Tuning a minibinder against a Halopiger DUF371 protein

The target, a DUF371 domain-containing protein from Halopiger: MEEIIHARGHENVSAEHASTFEVTTDDYLTPAGDCILAIEADRAPADFDPDFIAACQDREATITFEIEADGHRDSVVGRGDPDLEFTNERSAVGRTSEYVDDRTIMNGAAFAAEGFDRELVEALADGAEATVTITVE

The starting minibinder, 87 residues long: QRRRRRFSSELTREELLEFLIERFGMDEENAQELVDRYGDIILRRFNRFFVEGEITADTFLADLQDVLDTQYSSFFDSLVDFVEEEQ

Structure prediction before any mutation:
Amino acid sequence: MEEIIHARGHENVSAEHASTFEVTTDDYLTPAGDCILAIEADRAPADFDPDFIAACQDREATITFEIEADGHRDSVVGRGDPDLEFTNERSAVGRTSEYVDDRTIMNGAAFAAEGFDRELVEALADGAEATVTITVE
Amino acid sequence: QRRRRRFSSELTREELLEFLIERFGMDEENAQELVDRYGDIILRRFNRFFVEGEITADTFLADLQDVLDTQYSSFFDSLVDFVEEEQ
Repeated sequence: MEEIIHARGHENVSAEHASTFEVTTDDYLTPAGDCILAIEADRAPADFDPDFIAACQDREATITFEIEADGHRDSVVGRGDPDLEFTNERSAVGRTSEYVDDRTIMNGAAFAAEGFDRELVEALADGAEATVTITVE
Repeated sequence: QRRRRRFSSELTREELLEFLIERFGMDEENAQELVDRYGDIILRRFNRFFVEGEITADTFLADLQDVLDTQYSSFFDSLVDFVEEEQ
């Protein structure tokens, strides 16, 4: 099962945060947002299909976050959790810890923003259009 | 023996700024802007949670998440990590 988000990079994308990564529906980004990979997302967790959400609400679920921009792509694997909410209307967040809030789409992620391929991050920093694919198994 | 409450007295704006830079590794300009815009809001909740113990970790984090601009998601996420470590 998968969910697709269309978004774009921004000149202030740095992807240097050590514990989370994020995609937001907001149309702006400042250097302070170093977890944010992409902005102007066309969907947020609250927009996801109920069956996809239910599949993610399982501690044994494997969730993969993939992002592609300008021919560069990378992905990170994390886990589902019964406490995931998928109710936030602005942002999707993956995290390396086990913490959960209404933005969280996976916890236990293998890496955070700092772990994404630097050529991909450079494409995002050039403002490239981005496609996010979130898969649950 | 576990550490007691880390903060025995209320933080000032200057101490908050120093904490953001030194503990969270925030860039000085970004930390200053955060304090200029949200310093009082952060300090009040910080002191209620860490110093006075008047609110729970969940309430503290939910309150701040609700008021902070998304551009400060990285600060908020670092704060989550810090709260989880201090529990």

The site is a polar patch of strands and loops. The binder's fourth helix lies across target H17, S19, T20, E22, D34, C35, Y99 and R103, and the loop before it runs past target D26, Y28, T30, A32, G33 and R90. Its third helix reaches target Y99, D101 and D102, and its second touches target A32. All structures and binding changes here come from computation, and none has been measured in the lab.

The starting design is our first baseline, and round 1 tries D69S with D77N. Computed for the pair: much weaker binding. Binder S69 only grazes target Y28, which the aspartate leaned on and hydrogen bonded. Binder N77 still hydrogen bonds to target T20 and R103, but cannot form the salt bridge to R103. New hydrogen bonds to target H17 evidently do not compensate.

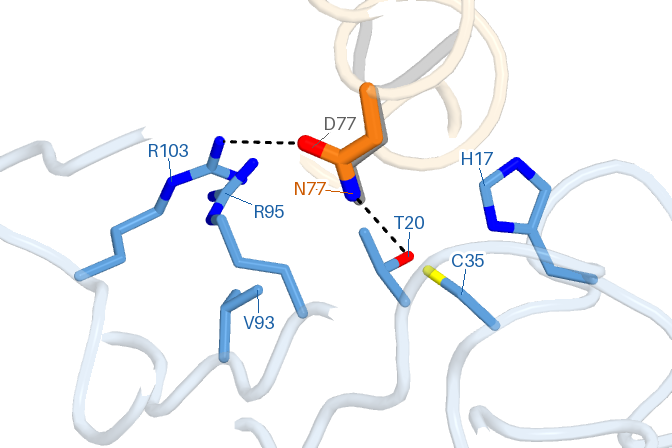
D77N near target H17, T20 and R103, with the old side chain gray, the new one orange and target residues blue. Here and below, any dashes link polar atoms that lie close in one sampled model; the description keeps to bonds found in a majority of the models.

Swap in Q71H for round 2 and the predicted binding ends up far weaker. The glutamine hydrogen bonds to target T30 while its backbone pairs with target G33. With histidine there is no reliable placement of the binder, so the glutamine's reach and amide probably both matter.

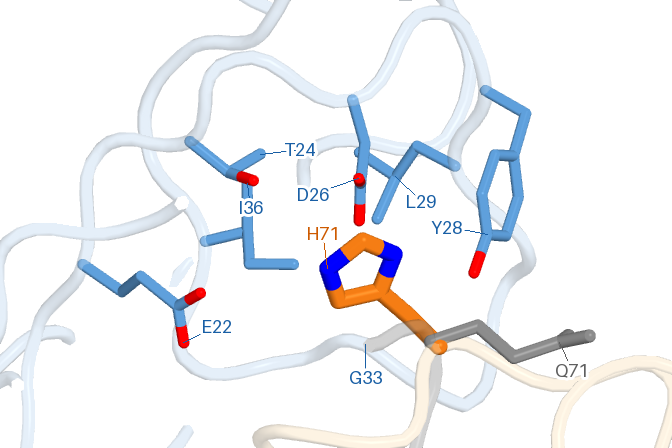
Q71H among target D26, Y28, L29 and G33.

Round 3 combines T70G, S73N, D77G and D81E, and the predicted outlook is strongly negative. The original residues hydrogen bond to target D26, R90, E22, T20 and S19. Two glycines remove bonding side chains and may loosen the backbone, but the complex is too uncertain to apportion blame.

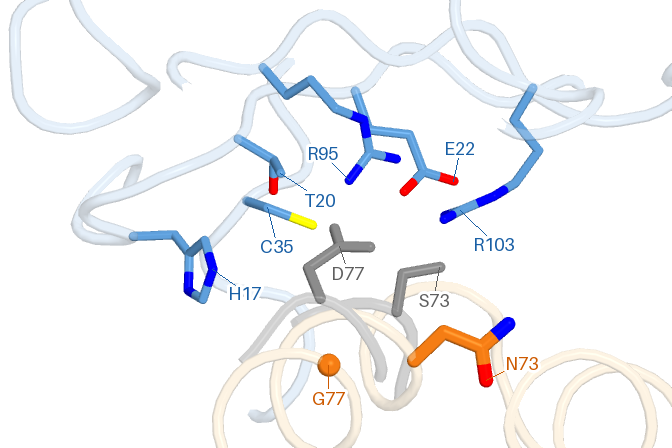
D77G and S73N laid onto the baseline pose, near target T20, E22 and R103.

Computed for D77R in round 4: a large loss of binding, with no convincing docking. A long cation replaces the salt-bridge partner of target R103. I infer that this spot prefers a negative charge, even with target E22 close by.

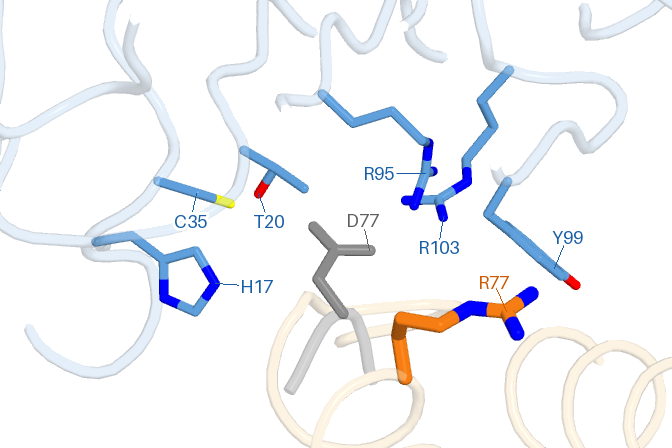
D77R laid onto the baseline pose, near target T20, R95 and R103.

Put in Q65K and V80M for round 5 and the design is predicted to bind far more weakly. Binder Q65 hydrogen bonds to target D101 and D102, and V80 rests against target Y99. Lysine looks sensible beside two aspartates, yet the binder finds no settled position, and either edit could be responsible.

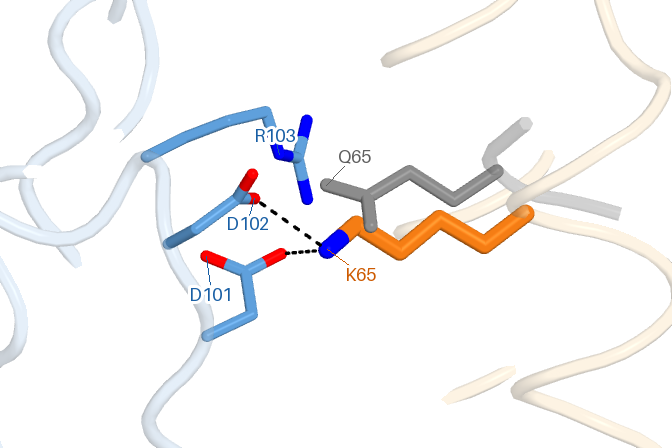
Q65K beside target D101, D102 and R103.

For L61Y, Y72W, S73L and D81R in round 6, the computed outlook is sharply negative. All four add bulk, two at contacts with target Y99 and A32, and two where small polar groups bond to target E22 and S19. Crowding is plausible, though no dependable structure emerges to show it.

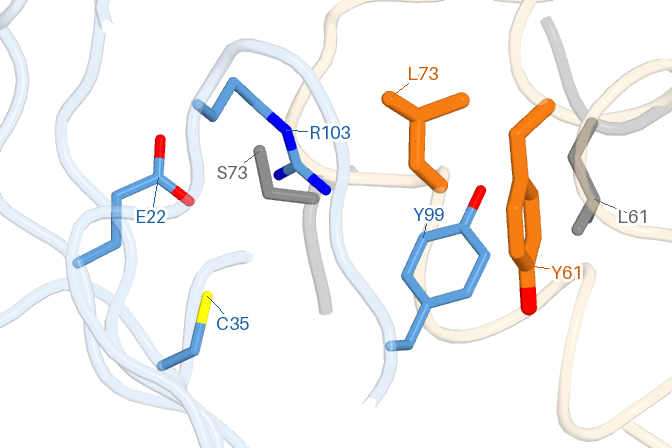
S73L and L61Y laid onto the baseline pose, near target E22, C35 and Y99.

Computed for D27K in round 7: tighter binding. The binder's loop aspartate has no steady partner, whereas lysine forms a salt bridge with target E16. Reversing a charge near an acidic residue probably outweighs the hydrogen bond that binder Q65 loses to target D101. This becomes the baseline.

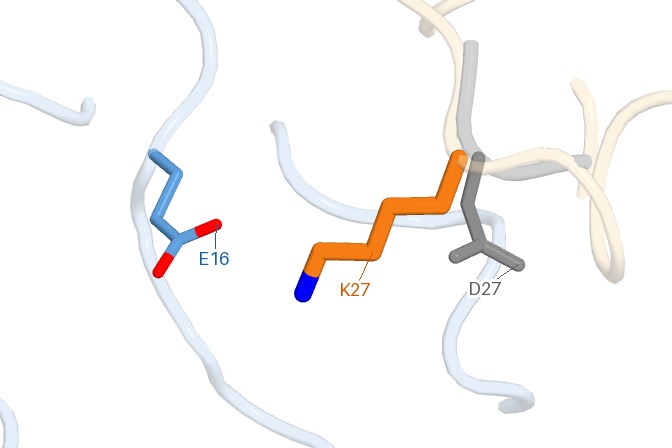
D27K and target E16.

Swap in E84L for round 8 and the design is expected to bind about like the baseline. Both side chains lie against target Y99, suggesting that the glutamate's carbon stem serves about as well as leucine. The edit is not kept.

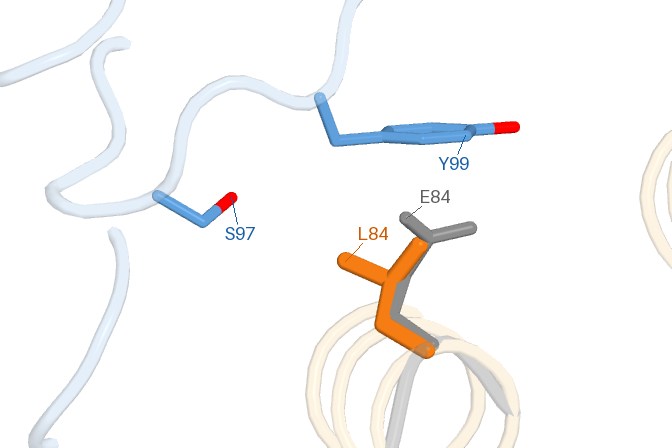
E84L beside target S97 and Y99.

Round 9 pairs D77N with S78D, and the modelled outlook is negative. Binder D78 hydrogen bonds and nestles against target H17, which serine only brushed. But N77 again gives up the salt bridge to target R103, and contacts with target D34, S19 and Y99 slip. The missing charge is my main suspect.

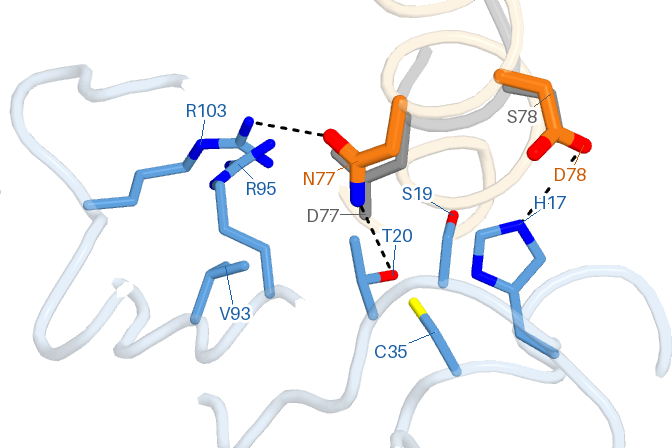
D77N and S78D near target H17, T20 and R103.

Computed for Q71R with E84R in round 10: much weaker binding. Binder R84 keeps the contact with target Y99. R71 lies against target Y28 and T30 but lacks the glutamine's hydrogen bonds, including the backbone pairing with G33. Alongside Q71H, that points toward position 71.

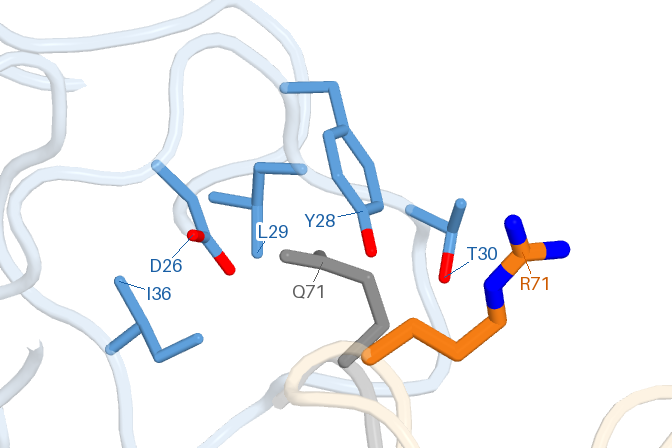
Q71R near target Y28, L29 and T30.

Introduce L61F, Q65I, S73Q and S74Q in round 11 and predicted binding falls steeply, with no trustworthy arrangement of the chains. Isoleucine cannot keep the hydrogen bond to target D102, and glutamines may be too long where the serines bond to target E22, D34 and C35.

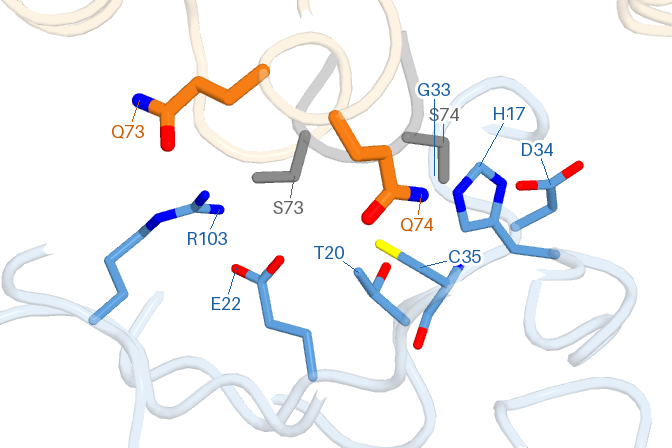
S74Q and S73Q laid onto the baseline pose, near target H17, E22, D34 and C35.

For N30I, R44D, S78D and E84L in round 12, the predicted outlook is positive. Binder I30 offers target A32 a nonpolar neighbour, D78 again engages target H17, and L84 stays on target Y99. Position 44 has no steady contact either way. Binder D77, retained this time, gains a salt bridge to target R95, while K27 loses its bridge to target E16. No edit can claim the gain alone, and all four enter the baseline.

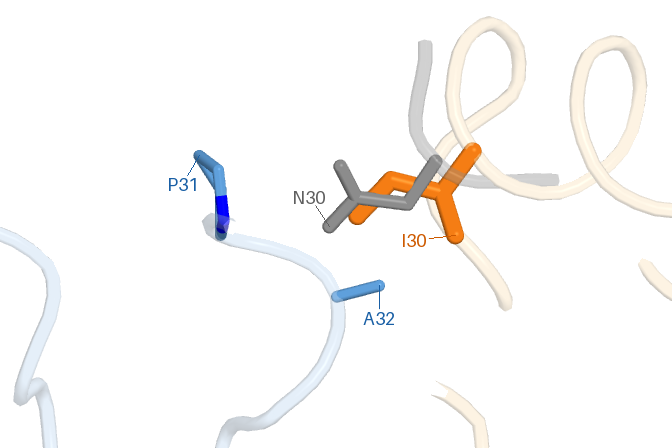
N30I beside target P31 and A32.

Computed for S74L in round 13: far weaker binding. The serine tucks against target H17 and hydrogen bonds to D34 and the C35 backbone. Leucine has no hydroxyl, probably does not fit, and leaves the docking unresolved.

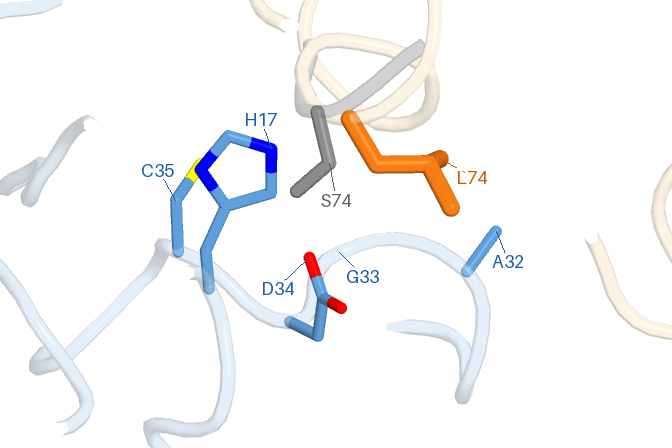
S74L among target H17, D34 and C35.

Swap in I30L, D69V, F76V and L84F for round 14 and the binder is predicted to be much weaker. Binder L30 adds contact with target P31, and F84 stays on target Y99. However, V69 all but lets go of target Y28, and V76 no longer reaches target R103. Those two losses are the likelier causes.

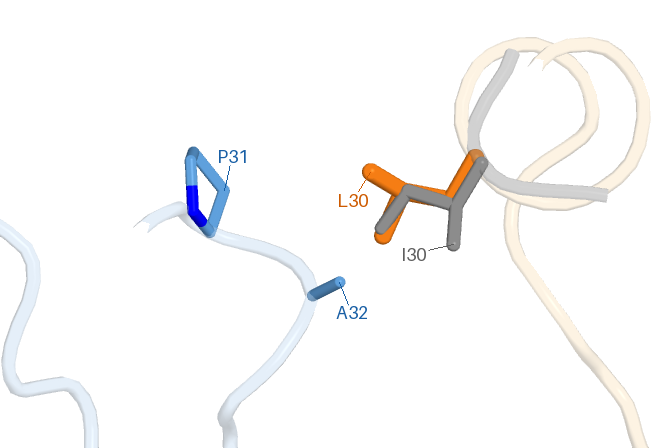
I30L beside target P31 and A32.

Round 15 brings F60M and V80I, and the computed outlook is favorable. Position 60 has no steady target contact before or after, and binder I80 meets target Y99 as valine did. The extra carbon may fill that space better, or methionine may act through the fold; the contacts do not settle it. Both edits join the baseline.

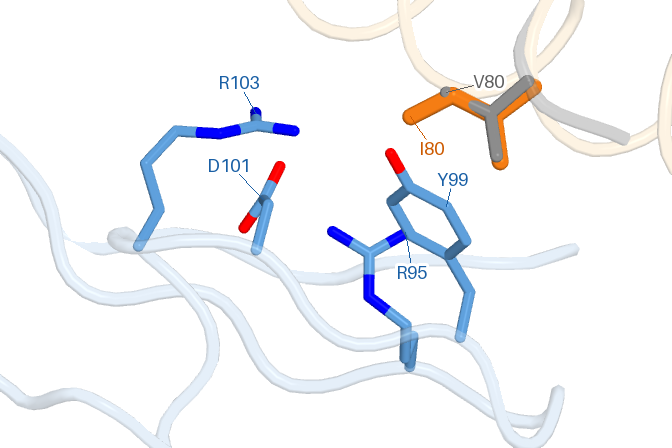
V80I near target R95, Y99 and R103.

Computed for K27R, Q65N, S73P and L84Q in round 16: a large drop in binding, with no credible placement. Proline removes the hydroxyl that bonds to target E22 and constrains the binder's backbone, while asparagine may fall short of target D102. The edits cannot be separated.

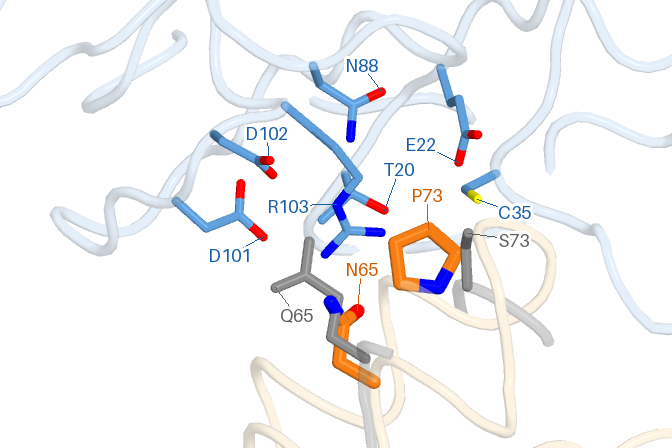
S73P and Q65N laid onto the baseline pose, near target E22, D102 and R103.

Make the edit I80G in round 17 and predicted binding ends up far weaker. The position loses touch with target Y99, and hydrogen bonds to target D102, R90 and C35 vanish elsewhere. The side chain seems to help seat the whole binder, though glycine may also destabilize the helix.

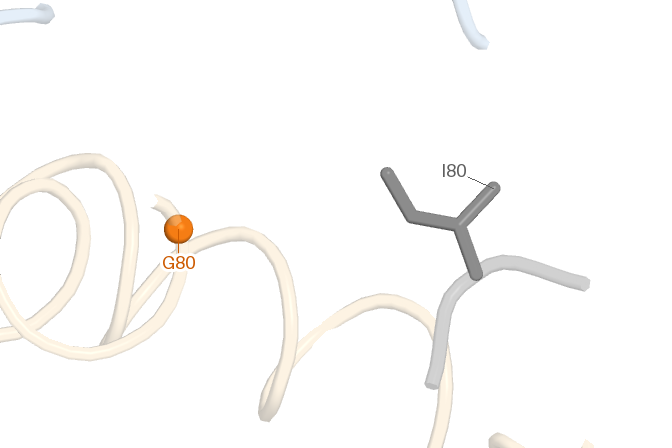
I80G with the baseline binder laid onto the variant's pose, no target residue being close enough to draw.

For F76V, D77N, D81N and L84Y in round 18, the modelled outlook is negative. Binder N81 and Y84 keep their contacts with target S19 and Y99. V76 only skims target R103, and N77 keeps hydrogen bonds but forfeits the salt bridges to target R95 and R103, again suggesting that the charge matters.

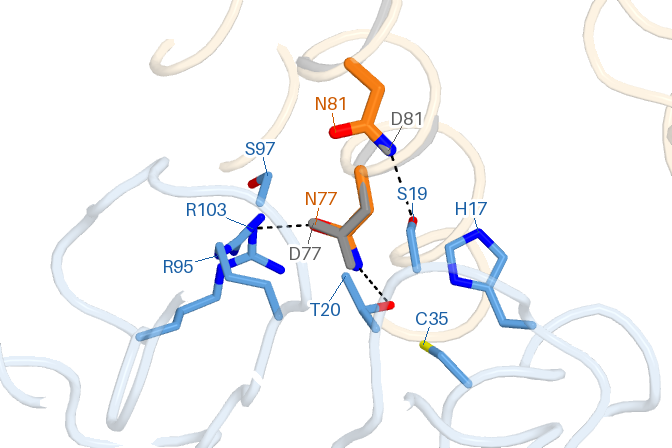
D77N and D81N near target S19, T20, R95 and R103.

Computed for L61A, Q65N, D69T and L84F in round 19: much weaker binding. The edits alter residues that bond to target D102 and Y28 or touch Y99, but the complex is too ill-defined to show which matters.

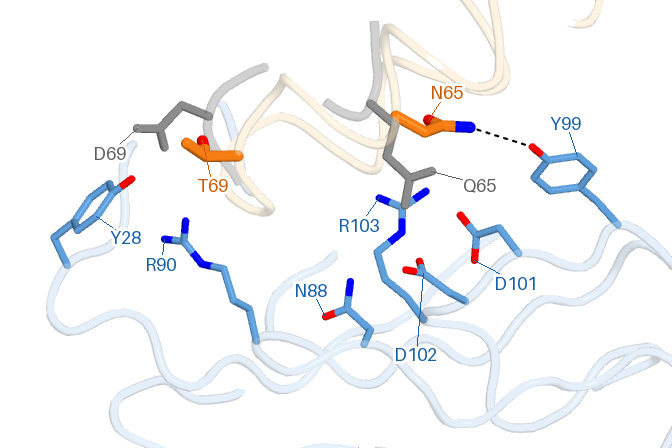
D69T and Q65N near target Y28, D101 and D102.

The best design is the round 15 baseline, carrying D27K, N30I, R44D, F60M, S78D, V80I and E84L. Its interface is confidently modelled, and it is predicted to bind far better than the start.

Its sequence: QRRRRRFSSELTREELLEFLIERFGMKEEIAQELVDRYGDIILDRFNRFFVEGEITADTMLADLQDVLDTQYSSFFDDLIDFVLEEQ

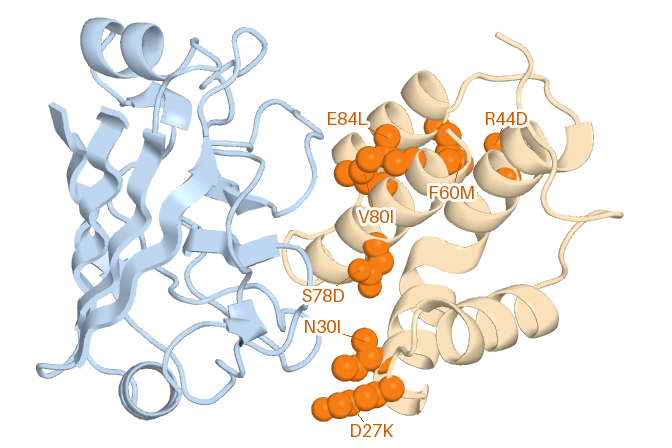
The whole final complex, with the target pale blue, the binder pale orange and side chains that differ from the start as orange spheres.

For this target, the predictions favor a closely fitted polar core. Single edits make the best case for binder Q71 against target T30 and G33, a small hydroxyl at 74 against D34 and C35, aspartate at 77 facing R95 and R103, and a branched hydrophobe at 80 against Y99. Evidence from grouped edits only also supports keeping binder Q65, D69, S73 and F76.

Around that core, the predictions favor a hydrophobe at binder position 30 beside target P31 and A32, and aspartate at 78 beside target H17, though neither was tried alone. Lysine at 27 is predicted to help, although its salt bridge does not persist, and 84 accepts glutamate or leucine. They argue against bulk at 73 and 74, replacing Q71, neutralizing or reversing D77, and glycine at 80.